Target, an ArnR1-like winged helix-turn-helix domain-containing protein from the TACK group: MKKYRSKLKIMSDMLSIIASEGRAGPTKIMYGANLSHERLVRYLNELEERGLIKEVKVEERSFYELTDKGSSFLTELRKLEAFAKAFGVEL

Starting design, a 63-residue minibinder: EDRILKAIKLLVKNSKSSDIEFSEETLKEIEEILAEDGDYEEKVEKLEEVLIKALEYAAEQNQ

Computed backbone of the complex, before any changes:
Amino acid sequence: MKKYRSKLKIMSDMLSIIASEGRAGPTKIMYGANLSHERLVRYLNELEERGLIKEVKVEERSFYELTDKGSSFLTELRKLEAFAKAFGVEL
Amino acid sequence: EDRILKAIKLLVKNSKSSDIEFSEETLKEIEEILAEDGDYEEKVEKLEEVLIKALEYAAEQNQ
């Protein structure tokens, strides 16, 4: 059976890829976070709307970087994940 | 009982031992949603939004 991730876990996976790369293109985020294209687009839009990531154009290609809010959000989200894991539960 | 709901119940029960300080308003909102009769997926969606907003607030306090 397919393993389901919470929305919070998906956000963590996406933001972590962007953080580790400094900036990441959509294909890298899609494969790294194991998302369908439809889910990739939807979550990128939400992360952008919340001000957690920003789009940067480099030679007509789109890349994403964390905003300052996005970096802080990821730090707080990782605390939440670590807390849940300490009680034997993954988000 | 679903994994996500179980995780959220544990977070509320043990919130004082977490590195994230949930406001009384946030904890009350979570408890109200958990107490509702209703669809599991609808509850999860509401709870995730409450948690995301709490994390956004915490992120803004650290900038």

The site on the target is largely helical. Its Leu8, Met11, Phe73 and Leu77 form a nonpolar surface, edged by charged residues, that meets the binder's third helix. Its Phe83, Phe87 and Val89 face the binder's first helix and the following loop.

All structures and binding effects here are computed, and only experiments could confirm them. Each candidate is made from the best design so far, called the parent.

## Candidate 1: Leu55

Swapping leucine 55 to tryptophan, in the third helix, is predicted to weaken binding greatly. Leucine lies against the target's Phe73, Glu76 and Leu77, and tryptophan also reaches Leu8 and Leu80. Contacts shift elsewhere, suggesting that the large ring fits only by disturbing its surroundings.

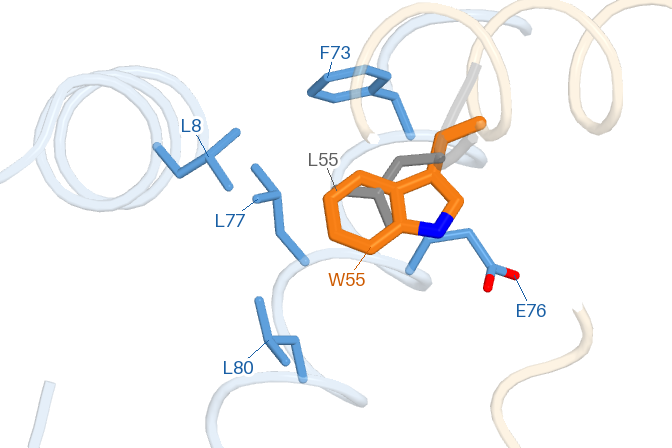
Leucine 55 (gray) to tryptophan (orange), with the target's Leu8, Phe73, Glu76, Leu77 and Leu80 in blue. The close-ups each come from a single predicted structure, whose polar contacts are dashed; a bond that most other predictions lack is treated as absent in the text.

## Candidate 2: Asn14

In the loop after the first helix, asparagine 14 to leucine is predicted to weaken binding. Both side chains touch the target's Phe83 and Phe87, so the greasier one finds no new partner. The binder's Asp19 and Ile20 lose contact with target Lys79, perhaps because the loop shifts.

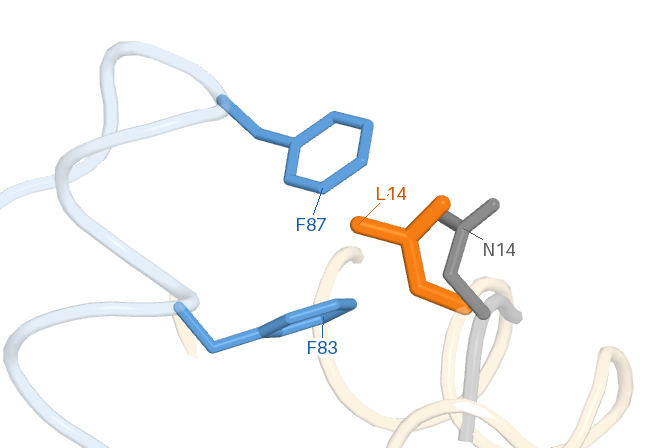
Asparagine 14 to leucine, beside target Phe83 and Phe87.

## Candidate 3: Glu48

Weaker binding is predicted for glutamate 48 to histidine, in the third helix. Glutamate hydrogen-bonds to the backbone of target Lys7, whereas histidine only rests against neighboring Leu8. A carboxylate is a good acceptor for backbone NH groups, and the ring apparently cannot replace it.

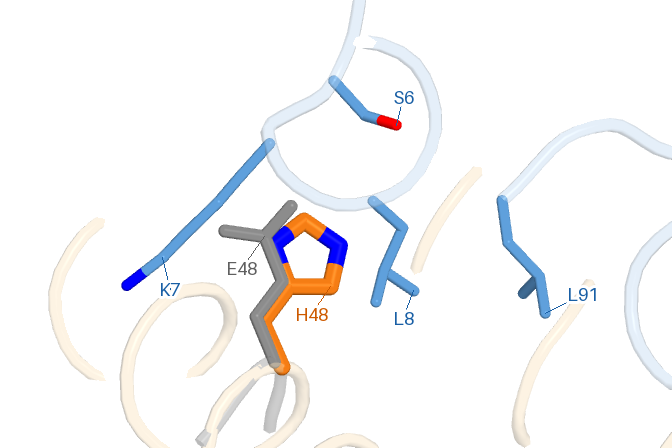
Glutamate 48 to histidine, near target Ser6, Lys7 and Leu8.

## Candidate 4: Arg3, Asn14 and Glu56

Together, arginine 3 to tryptophan, asparagine 14 to isoleucine and glutamate 56 to phenylalanine are predicted to weaken binding sharply. In the parent, Arg3 hydrogen-bonds to the target's backbone and Glu56 forms salt bridges with target Arg50 and Lys69. Removing these polar groups may matter, but the candidate cannot be placed reliably on the target, and no single swap can be blamed.

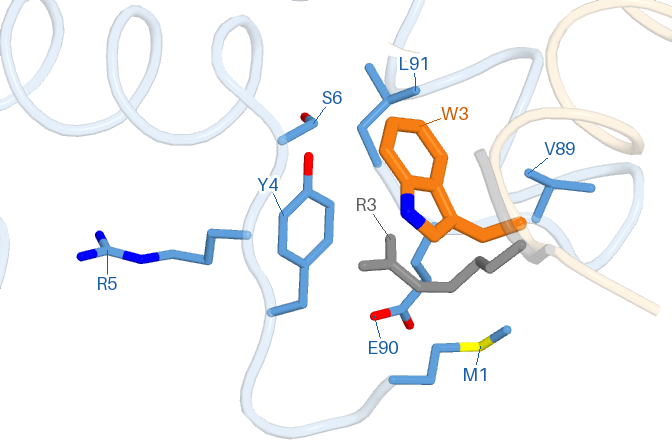
Arginine 3 to tryptophan, with target residues including Tyr4, Glu90 and Leu91.

## Candidate 5: Arg3

Changing arginine 3 to proline is predicted to strengthen binding. Hydrogen bonds to the backbone of target Tyr4, Glu90 and Leu91 give way to nonpolar contact with Leu91. The binder's Ile4 and Glu48 now engage target Leu8, and binder Leu10 reaches target Phe83. Proline often suits a helix's first turn and may help seat this one. This candidate becomes the parent.

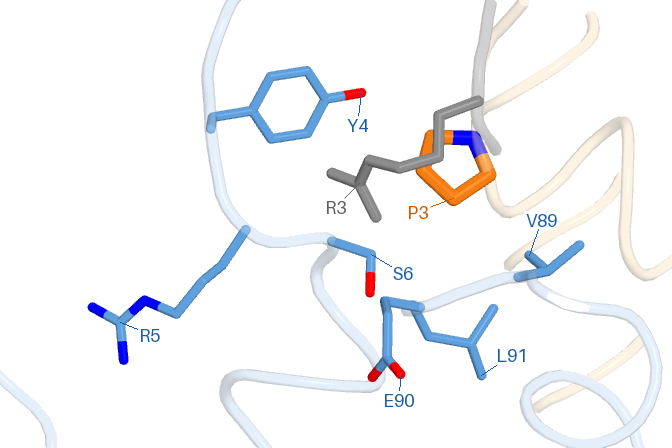
Arginine 3 to proline, near target Tyr4, Glu90 and Leu91.

## Candidate 6: Ala58

Alanine 58 to arginine, late in the third helix, leaves predicted binding about the same. Arginine keeps the contact with target Glu76 and adds a salt bridge to it, but also approaches the target's positive Lys79. Attraction and repulsion may cancel, and the parent stays.

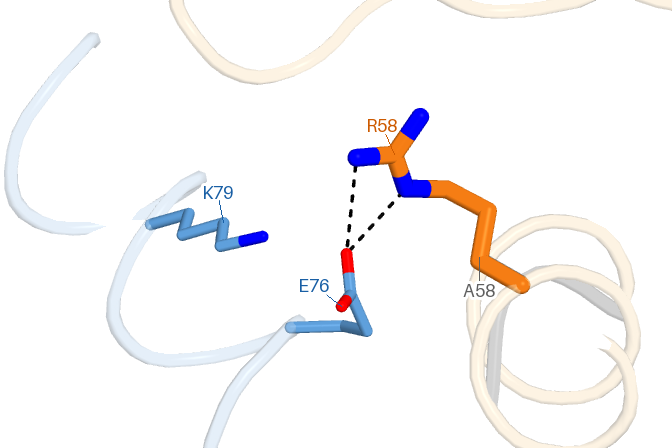
Alanine 58 to arginine, with target Glu76 and Lys79.

## Candidate 7: Leu10

In the first helix, leucine 10 to threonine is predicted to weaken binding. Leucine spans the target's Phe83 and Phe87, while threonine touches Phe87 and Val89. The shorter side chain probably cannot cover both rings, and the binder's Pro3, Ile4 and Lys6 lose contacts too.

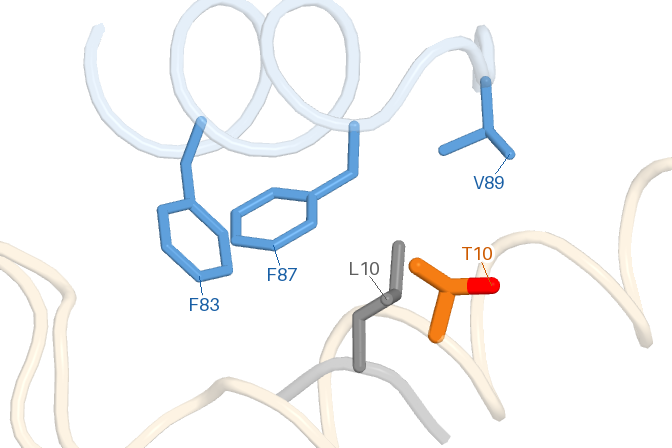
Leucine 10 to threonine, beside target Phe83, Phe87 and Val89.

## Candidate 8: Leu10, Glu56 and Ala58

Combining leucine 10 to histidine, glutamate 56 to isoleucine and alanine 58 to valine is predicted to strengthen binding. Histidine still spans target Phe83 and Phe87, and valine still meets target Glu76. Isoleucine gives up salt bridges to the target's Arg50 and Lys69 and lies against its Arg50 and Phe73, which may suit a nonpolar neighbor. No swap can be credited alone, and all three pass into the new parent.

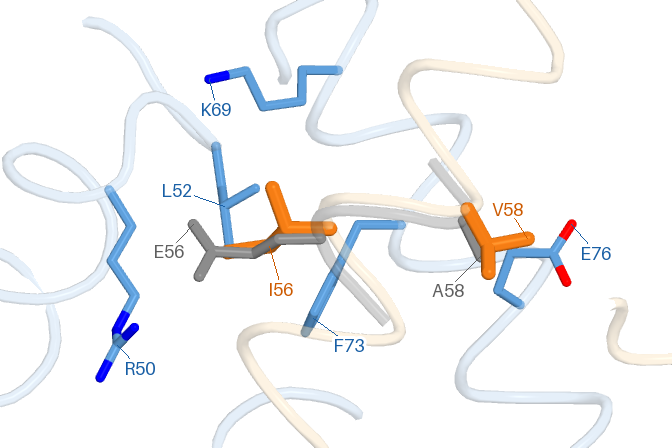
Glutamate 56 to isoleucine and alanine 58 to valine, with target Arg50, Lys69, Phe73 and Glu76.

## Candidate 9: Ala59

Binding is predicted to weaken with alanine 59 to valine. Alanine sits against the target's Ser72 and Phe73, and valine adds Lys69. However, the binder's Asp19 and Glu48 lose hydrogen bonds to target Lys79 and Leu8, so the added bulk may nudge the third helix out of place.

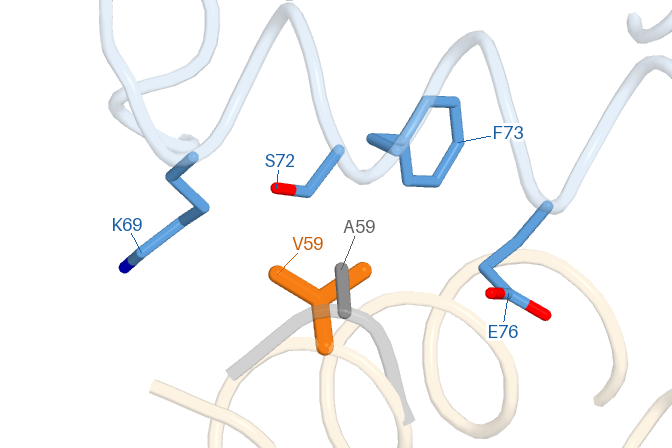
Alanine 59 to valine, near target Lys69, Ser72 and Phe73.

## Candidate 10: Ile4

Trimming isoleucine 4 to valine makes little difference to predicted binding. Isoleucine rests on the target's Ser6 and Leu8, which valine only grazes. Binder Glu48 also loses contacts, so the contacts alone do not explain this tolerance. The parent is kept.

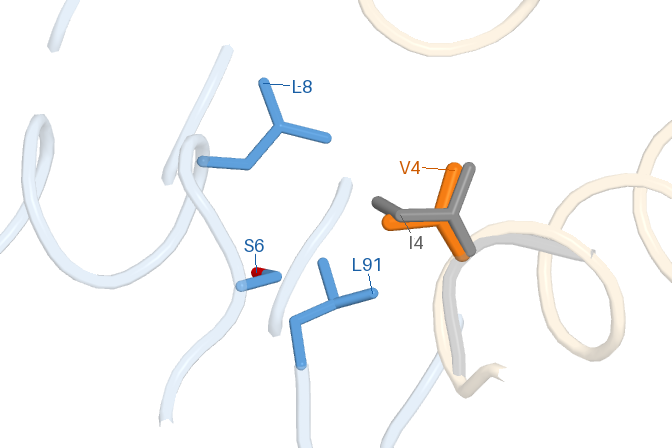
Isoleucine 4 to valine, with target Ser6, Leu8 and Leu91.

## Candidate 11: Ser17, Asp19 and Glu41

With serine 17 to glutamate, aspartate 19 to glycine and glutamate 41 to alanine, predicted binding is essentially unchanged. Loop position 17 still touches target Phe83, and position 41 has no steady partner either way. Position 19 hydrogen-bonds to target Lys79 through its own backbone, which glycine preserves. None of these swaps is retained.

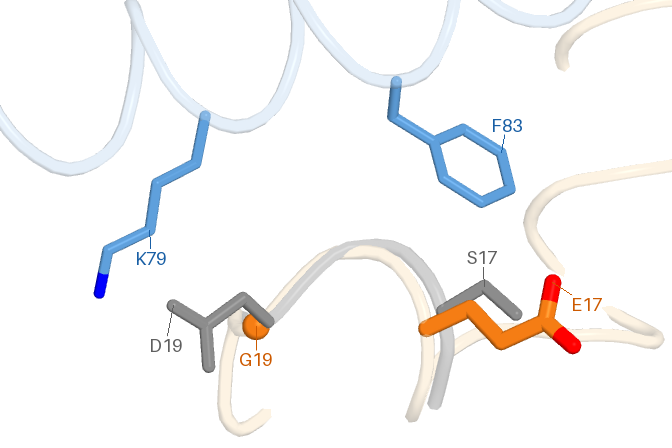
Aspartate 19 to glycine and serine 17 to glutamate, beside target Lys79 and Phe83.

## Candidate 12: Pro3, Lys53 and Glu60

Proline 3 to glutamine, lysine 53 to asparagine and glutamate 60 to lysine are jointly predicted to weaken binding. Glutamine touches target Val89 instead of Leu91, and asparagine gains a hydrogen bond to target Arg50. The charge reversal removes a salt bridge with target Lys69. Losing that bridge, the proline or both may outweigh the new bond.

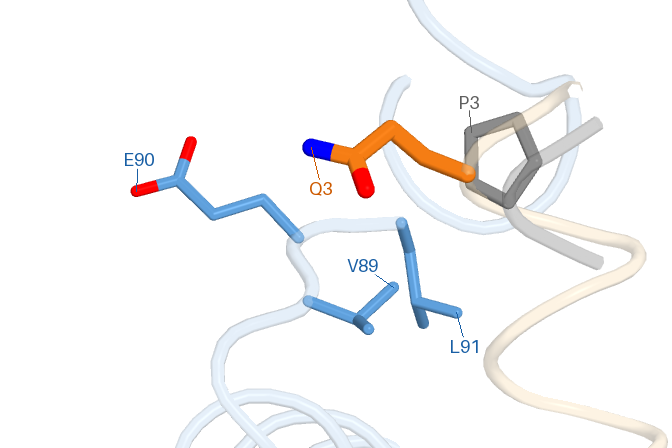
Proline 3 to glutamine, near target Val89, Glu90 and Leu91.

## Candidate 13: Leu51

Leucine 51 to isoleucine, in the third helix, is predicted to weaken binding greatly. Leucine bridges the target's Leu8 and Leu80, but isoleucine reaches only Leu8, and the binder's Asp19 and Glu48 each lose a hydrogen bond. The two side chains are isomers, so the likely cause is shape: isoleucine branches closer to the backbone.

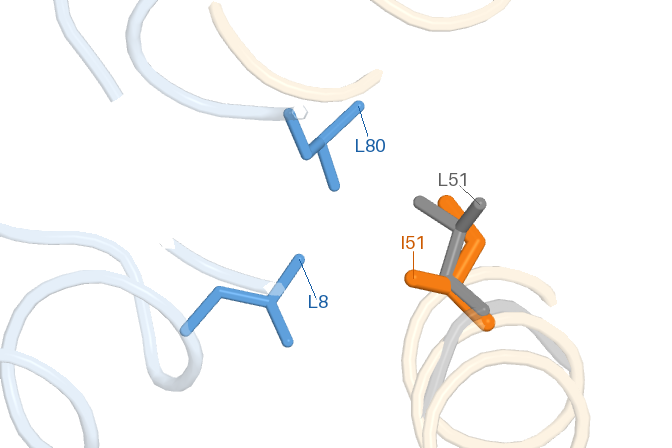
Leucine 51 to isoleucine, with target Leu8 and Leu80.

## Candidate 14: Ile30

Predicted binding holds steady for isoleucine 30 to leucine. Neither side chain makes lasting contact with the target from this spot in the second helix, which probably explains why branching matters little here. The parent keeps its isoleucine.

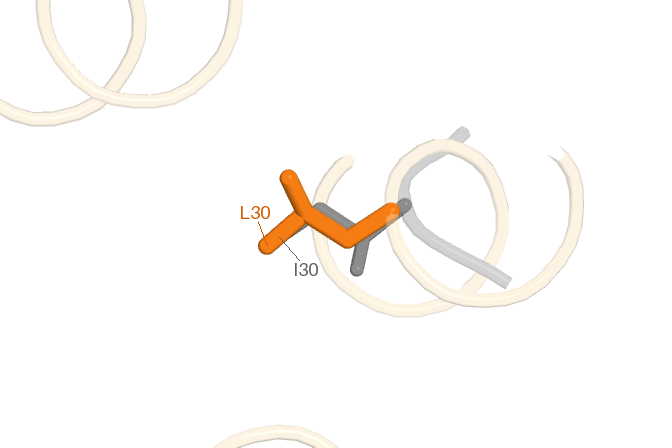
Isoleucine 30 to leucine, with no target residue close enough to show.

## Candidate 15: Ile20, Glu48 and Leu51

Swapping isoleucine 20 to leucine, glutamate 48 to arginine and leucine 51 to methionine is predicted to weaken binding severely. Position 20 keeps its partners. Arginine loses glutamate's hydrogen bonds to the backbone of target Lys7 and Leu8 and touches target Ser6, while methionine holds target Leu80 but not Leu8. These losses echo candidates 3 and 13, though their shares cannot be separated.

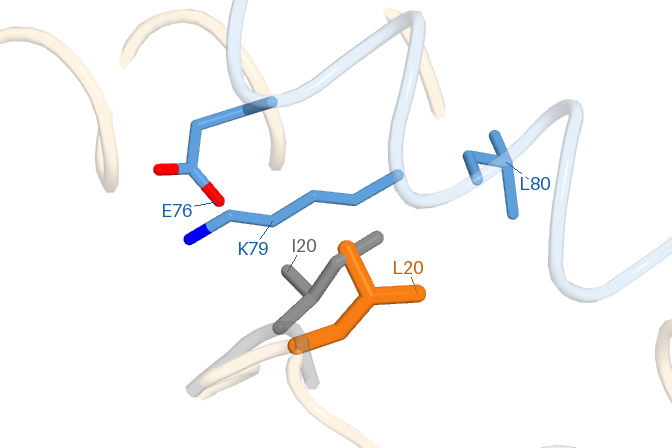
Isoleucine 20 to leucine, near target Glu76, Lys79 and Leu80.

## Candidate 16: Ile20

On its own, isoleucine 20 to methionine is predicted to weaken binding. Both touch the target's Lys79 and Leu80, but the backbone of binder Asp19 loses its hydrogen bond to that lysine. The more flexible methionine may brace the loop less well.

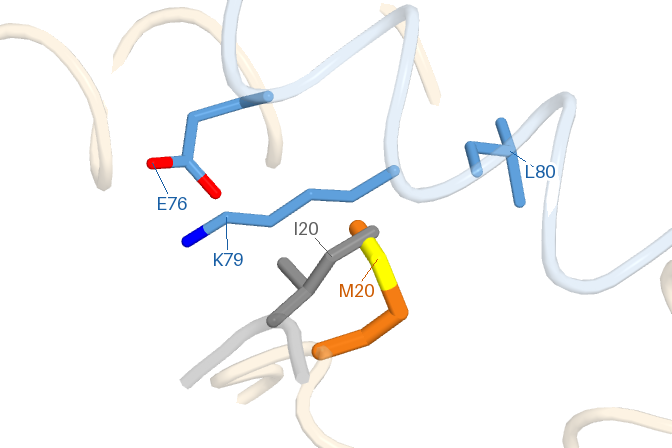
Isoleucine 20 to methionine, beside target Glu76, Lys79 and Leu80.

## The resulting design

The best design overall is candidate 8: EDPILKAIKHLVKNSKSSDIEFSEETLKEIEEILAEDGDYEEKVEKLEEVLIKALIYVAEQNQ

It carries Pro3, His10, Ile56 and Val58, and is predicted to bind far more strongly than the starting design.

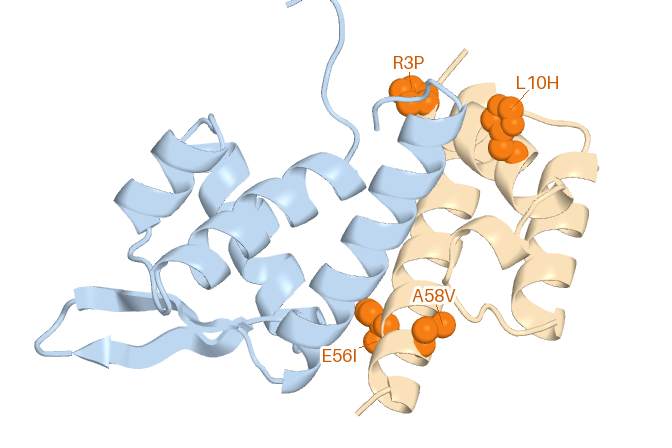
The final complex, with the target pale blue, the binder pale orange and side chains that differ from the start as orange spheres.

The predictions favor a closely fitted nonpolar face on the binder's third helix. Leu51 bridges target Leu8 and Leu80, while the binder's Ile52 (never varied), Leu55 and small Ala59 gather around target Phe73. Isoleucine at 56 and valine at 58 fit this face too, although their benefit is seen only together with histidine at 10.

Elsewhere on the binder, they favor proline at 3, a side chain at 10 that reaches both target Phe83 and Phe87, asparagine at 14, isoleucine at 20, and glutamate at 48 to accept hydrogen bonds from the target's backbone. They argue against extra bulk at 55 or 59, altered branching at 51 and loss of the carboxylate at 48.